# Side-chain replacements in a minibinder against a halobacterial pentapeptide repeat protein

A site built from loops that mix charged, polar and nonpolar side chains poses a problem of compensation: a binder must cover the nonpolar groups while repaying each polar group for the water it displaces. Here a 92-residue minibinder faces such a site on a pentapeptide repeat-containing protein from Halobacteria. All structures and binding effects described here are computed, not measured.

Target sequence: MSDSDYKIPNDDDVSPDDIHPGADLAGANLSKALLAEADLAGANLSGAVLTRASLREANLVEADLSDAKLNRAVFREANLTEANLSNASLTTTNLTGADLSDADLTDARCPAADVSDADLTGANVSDAHLLNY

Starting binder sequence: GPEQTYENRGYRYTIRYSKERPNTLYLIIRDLDDDDEDALVEFAVIPDDFDDDDSKVKLSLIDDDGDEDPDETMTVTLRQIKRLMGQKKILN

Folding the sequences together gives this model.
């Protein structure tokens, strides 16, 4: 997997080299970013804007996505085990086949998020607004 | 066909029949807490049976060009859509 395939079109302060485990991306504008298969385990993405970003098959184990804007983002087959998605905006987010085991979705705003074939074992969905759950 | 609008849990849902496609509705969802001008999504909604709450409904995302995206579909029930909108009926 090559860092040269990442694209971050909407934040001049973020480059492909900033995409790594434990990265501090709080509040970053990653809208429309192409981050397939990125290793973002334990990254701080709190408050980040990921609208229409692609994170297919990305590793987001224990990532902090609290308060993130993920509308229309693609997380197909991503690993979100133990991720914090509390208060995230997930309208129309594609989570097909994602591993959300033990994830925190408390207060997530997720009308029409697609969790088909996702693993929600142990996930906290309190007050989450999930269409196909 | 008539257009109807509902609000539930911080979202606005606008739904109408297609003039051109029988058995097709269009559903627009807007997040009222998101002032981003891109904060709305549109689906084509294709129920197998409008009178059976447990029948399958295909949701097909409408892309920026106004076309259905075949890779952005999901299958749900009418009951789930009604619950999302906070309504007992899709259209009056």

Each mutant is made from the running best, initially the starting design, and compared with it. Replacements always refer to the binder.

## G10A

Alanine replaces Gly10, a loop residue whose backbone hydrogen-bonds to target Arg109. The mutant is inferior by the score and is set aside. It cannot be placed reliably on the target, so its contacts are unknown; the loop may need a backbone conformation that glycine adopts more easily.

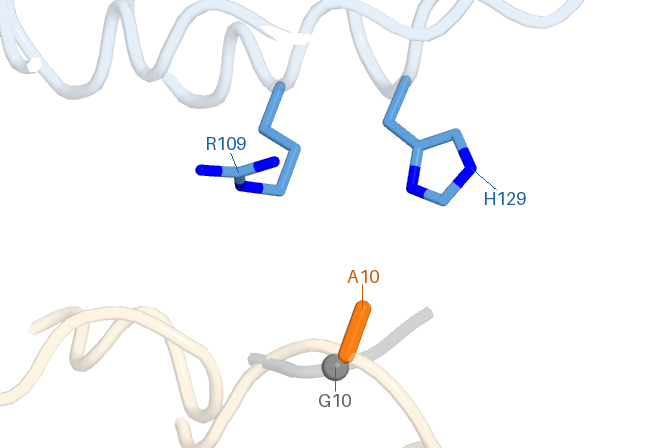
G10A beside target Arg109 and His129, with the old side chain in gray, the new one in orange and target residues in blue. The close-ups each come from a single predicted structure, whose polar contacts are dashed; the text follows the consensus of the predictions, so the two can differ.

## E72H

Binder Glu72, in a loop that only grazes target Val74 and Asn94, becomes histidine. The mutant is expected to be a far stronger binder and becomes the running best. His72 lies against target Arg72 and Thr92 and hydrogen-bonds to both backbones, suggesting that a compact polar ring suits this spot. Binder Leu61 also reaches target Arg72, and the backbone of binder Asp71 bonds to target Asn94, although binder Tyr11 and Asp34 lose some contacts.

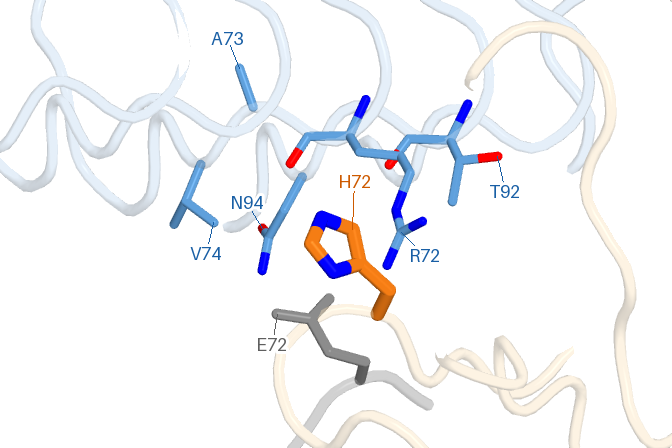
E72H with target Arg72, Val74, Thr92 and Asn94.

## D33N

Asparagine replaces loop residue Asp33, which has no stable target contact in the running best. The mutant is about level by the score and is not kept. Asn33 is equally unengaged, which probably explains why the charge matters little, while binder Val41 gains contact with target Arg72.

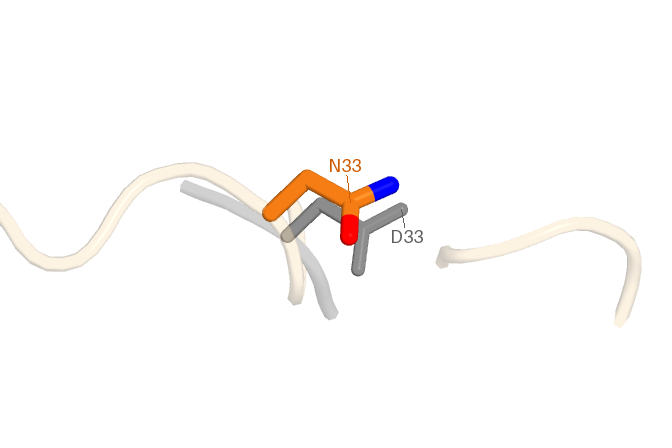
D33N, with no target residue near enough to be drawn.

## L59F

Leu59, on strand 5 and in marginal contact with target Leu131, is changed to phenylalanine. A far weaker binder is expected, and leucine stays. No dependable binding arrangement emerges. Since leucine hardly meets the target, the larger ring may be disturbing the binder's own packing.

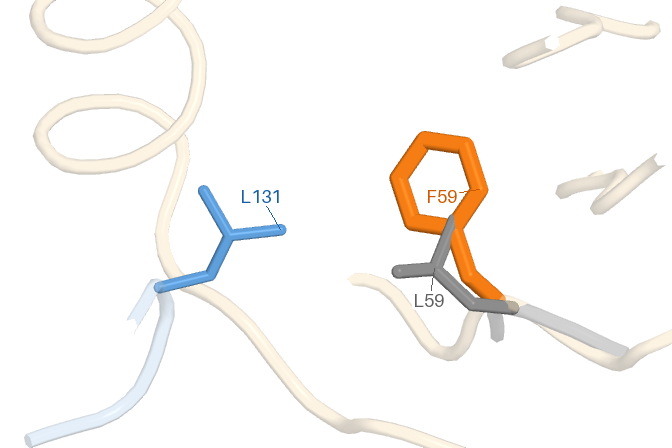
L59F next to target Leu131.

## L61H

On the same strand, histidine replaces Leu61, which rests against target Arg72 and Thr92. By the score this mutant is inferior, and it is dropped. His61 touches the same residues, but binder Phe43 leaves target Thr92 and Ala112, and binder His72 loses its bond to the Thr92 backbone. The polar ring seems to unsettle its neighbors more than new contacts from binder Arg9, Tyr11 and Asp34 can offset.

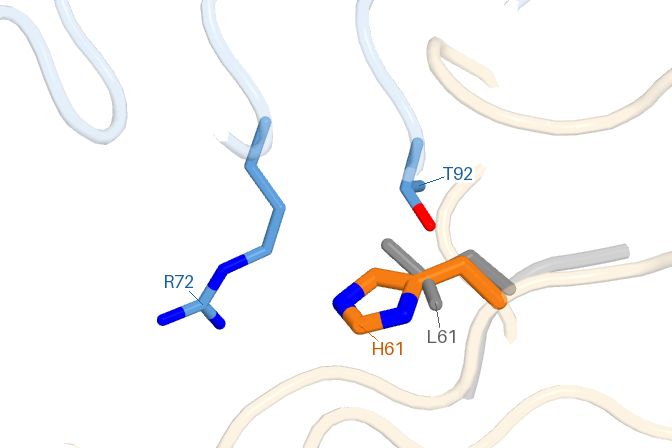
L61H with target Arg72 and Thr92.

## D71I

Binder Asp71, a loop residue with a salt bridge to target Arg56 and a backbone hydrogen bond to target Asn94, becomes isoleucine. The mutant is expected to bind more weakly and is not retained. Ile71 makes no lasting contact, and the binder shifts: its Phe43 and Leu61 lose packing while its Tyr11, Ile29 and Asp34 gain some. The carboxylate plausibly tethers this loop in a way that a hydrocarbon cannot.

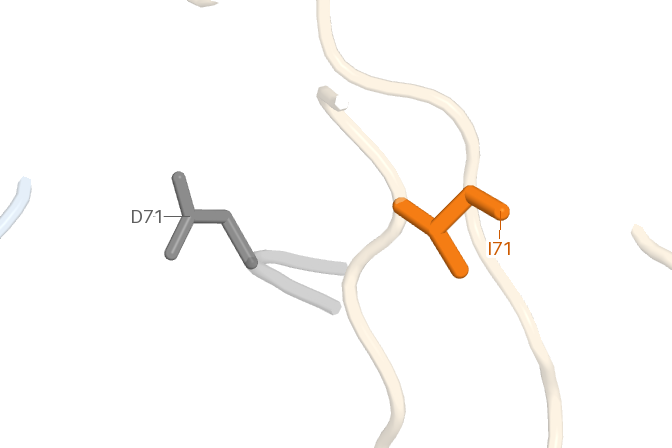
D71I, with the old binder superimposed on the new pose and no target residue near enough to be drawn.

## D31E

Glutamate lengthens Asp31, the strand 3 residue that pairs with target Arg109. Predicted binding is essentially unchanged, so aspartate remains. Glu31 preserves the salt bridge, suggesting that the flexible arginine accommodates either length of acid. Additional contacts from binder Tyr11 and Asp34 bring no evident benefit.

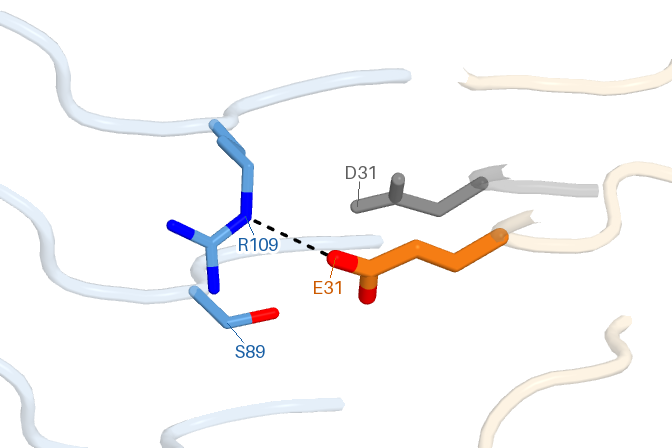
D31E near target Ser89 and Arg109.

## V41D

Val41, which sits on strand 4 against target Thr91, is replaced by aspartate. This mutant is superior by the score and is carried forward. Asp41 forms a salt bridge with target Arg72 and a hydrogen bond with target Thr92, so a carboxylate appears to match these polar surroundings better than valine does. Binder Tyr11 also engages target Thr91 and Arg109, and binder Asp34 regains a salt bridge with target Lys69.

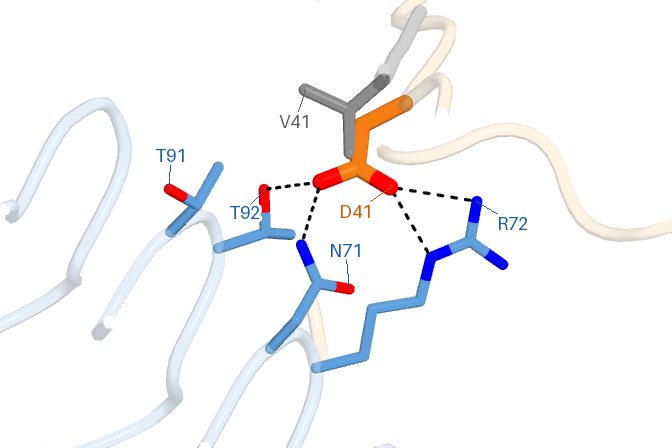
V41D among target Asn71, Arg72, Thr91 and Thr92.

## L84M

In helix 1, methionine replaces Leu84, which contacts target Pro111, His129 and Leu131. The result is expected to be a stronger binder and takes over as the running best. Met84 keeps Pro111 and Leu131 but gives up His129, so the contacts alone do not explain the gain. An unbranched, flexible chain may fit this nonpolar patch more comfortably.

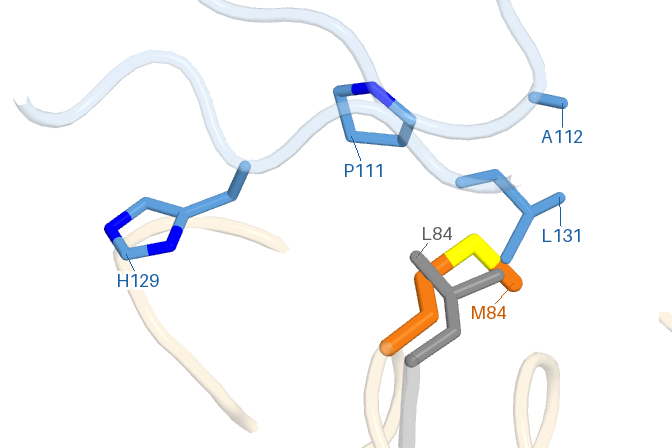
L84M with target Pro111, Ala112, His129 and Leu131.

## D33N

Asp33, still without a steady partner on the target, is again changed to asparagine, now alongside V41D+L84M. The mutant is neither clearly superior nor inferior by the score, and the running best stands. Asn33 finds no partner either, consistent with a charge that contributes little in both backgrounds.

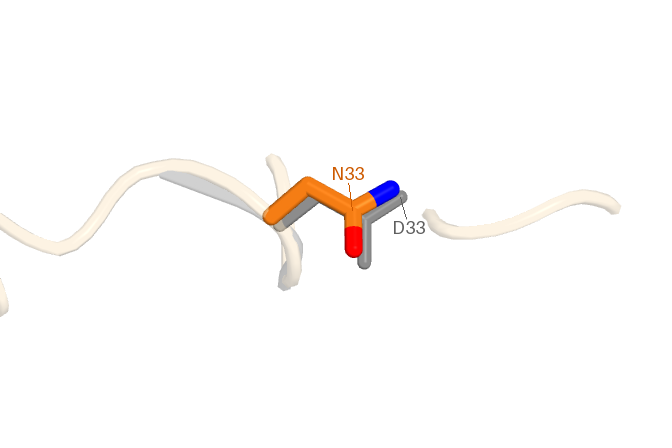
D33N in this background, with no target residue within drawing distance.

## H72W

Tryptophan replaces binder His72, which lies against target Arg72 and Thr92 and bonds to their backbones. The mutant is far inferior by the score and is discarded. Trp72 holds Thr92 but loses Arg72, and binder Met74 parts from target Asn132. New salt bridges from binder Asp64 to target Arg52 and Arg72 do not compensate. The indole is probably too bulky, and it has only one ring nitrogen for hydrogen bonding where histidine has two.

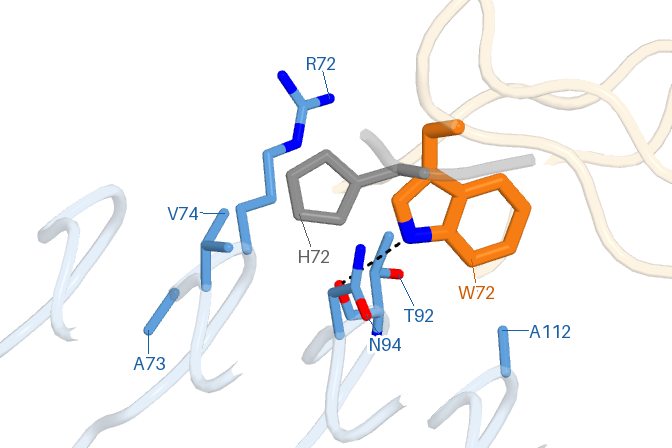
H72W with target Arg72, Val74, Thr92, Asn94 and Ala112.

## M74A

Binder Met74 extends from strand 6 across target Ala112, Ala113, Asp114, Leu131 and Asn132, and is here shortened to alanine. Weaker binding is expected, so methionine stays. Ala74 touches only Asp114, presumably because a methyl group cannot span the two target loops.

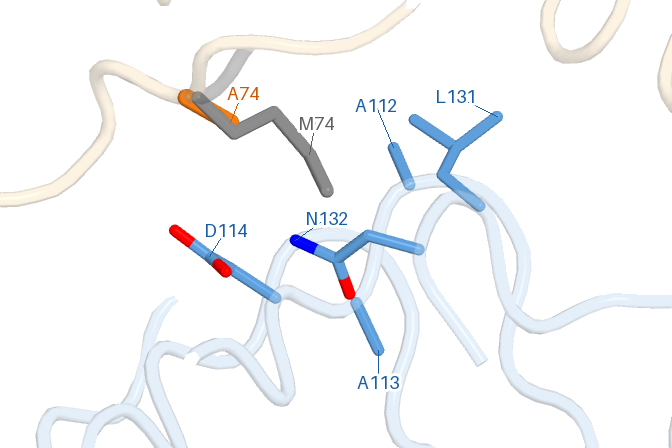
M74A facing target Ala112, Ala113, Asp114, Leu131 and Asn132.

## D71Y

Tyrosine replaces binder Asp71, which now touches target Val74 as well as pairing with target Arg56 and bonding to target Asn94. The score places this mutant as inferior, and it is not adopted. Tyr71 keeps only the backbone bond to Asn94. As with isoleucine, the salt bridge disappears, which points to the lost charge as a shared cause.

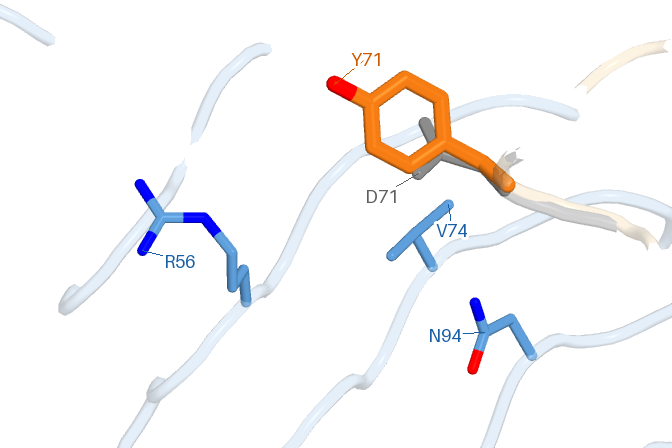
D71Y beside target Arg56, Val74 and Asn94.

## M74L

Binder Met74, spanning the target's Ala112 to Asp114 stretch and its Leu131 and Asn132, becomes leucine. This mutant is expected to be a weaker binder and is set aside. Like alanine, Leu74 reaches only Asp114. Hydrophobicity alone therefore seems insufficient without methionine's length and flexibility.

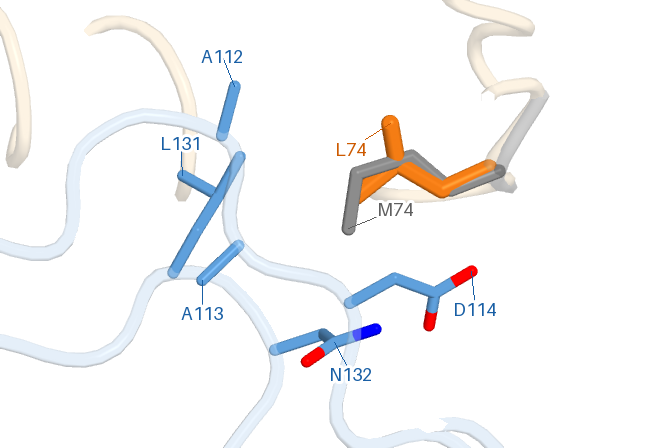
M74L with target Ala112, Ala113, Asp114, Leu131 and Asn132.

## D34G

Glycine replaces Asp34, the loop residue that forms a salt bridge with target Lys69. The mutant is inferior by the score, leaving the running best unchanged. Gly34 has no persistent target contact. The missing ion pair is the likely cost, perhaps together with a more mobile loop.

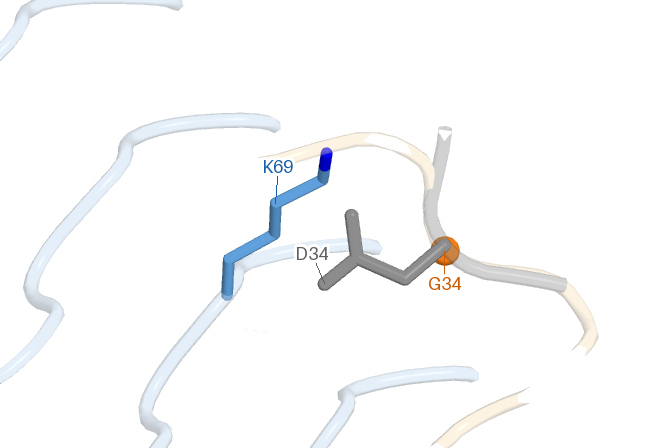
D34G near target Lys69.

## L61Y

Leu61, packed against target Arg72 and Thr92, is changed to tyrosine. The expectation is a weaker binder, and leucine is retained. Tyr61 keeps both contacts and hydrogen-bonds to Arg72, while binder Asp64 pairs with target Arg52. However, the backbone of binder Leu40 loses its bond to target Arg72. As with histidine, a polar ring here appears to disturb other contacts.

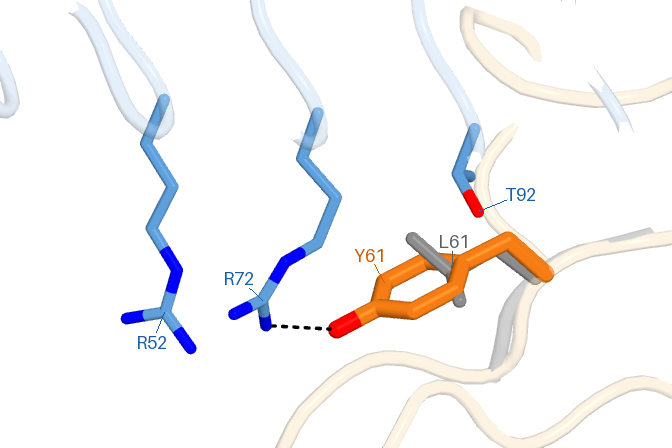
L61Y with target Arg52, Arg72 and Thr92.

## I81A

Alanine replaces Ile81, a helix 1 residue that only brushes target Leu131. The mutant is expected to bind far more weakly and is dropped. Ala81 brushes Leu131 too, and binder Asp36 gains a salt bridge with target Lys69, so the contacts do not account for the loss. Isoleucine may support the helix from within the binder.

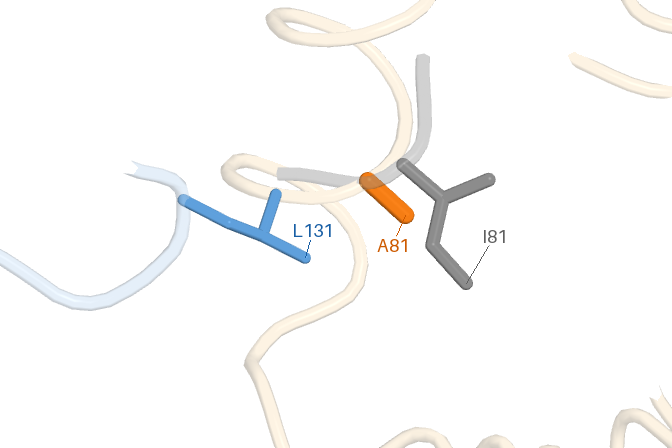
I81A beside target Leu131.

## The final design: V41D+E72H+L84M

The best design overall carries V41D+E72H+L84M. It is far superior to the start by the score, and its interface is predicted with confidence.

Final binder sequence: GPEQTYENRGYRYTIRYSKERPNTLYLIIRDLDDDDEDALDEFAVIPDDFDDDDSKVKLSLIDDDGDEDPDHTMTVTLRQIKRMMGQKKILN

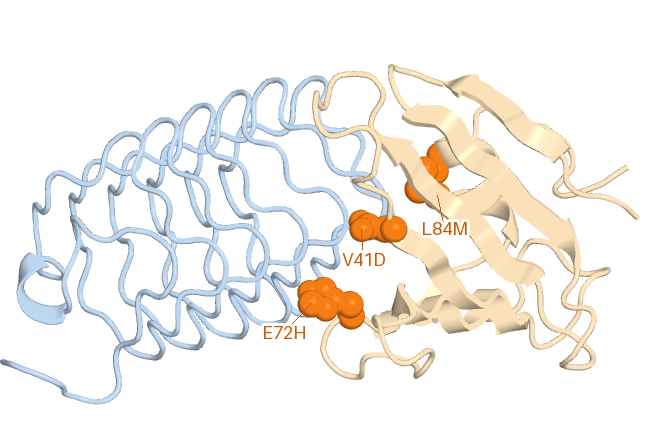
The final complex, with the target in pale blue, the binder in pale orange and the side chains of V41D+E72H+L84M as orange spheres.

## What this target wants from a binder

Around target Arg72 and Thr92, the predictions favor histidine at binder position 72 to bond to the target backbone, aspartate at 41 to pair with the arginine, and leucine at 61 for packing. They also favor acids at binder positions 71 and 34, opposite target Arg56 and Lys69 respectively. Either acid serves at binder position 31, facing target Arg109, whereas the unpartnered charge at 33 appears dispensable.

Near target Pro111, Ala112 and Leu131, the predictions favor long, flexible nonpolar side chains, with methionine preferred to leucine at binder positions 74 and 84. Binder Tyr11, Phe43 and Val76 also pack in this region, although their requirements are untested.

The predictions argue against tryptophan at binder position 72, polar rings at 61, shorter side chains at 74, and removal of the acids at 34 and 71. They also favor preserving binder Gly10, Leu59 and Ile81, which offer the target little or no side-chain contact but may maintain the shape that presents the interface.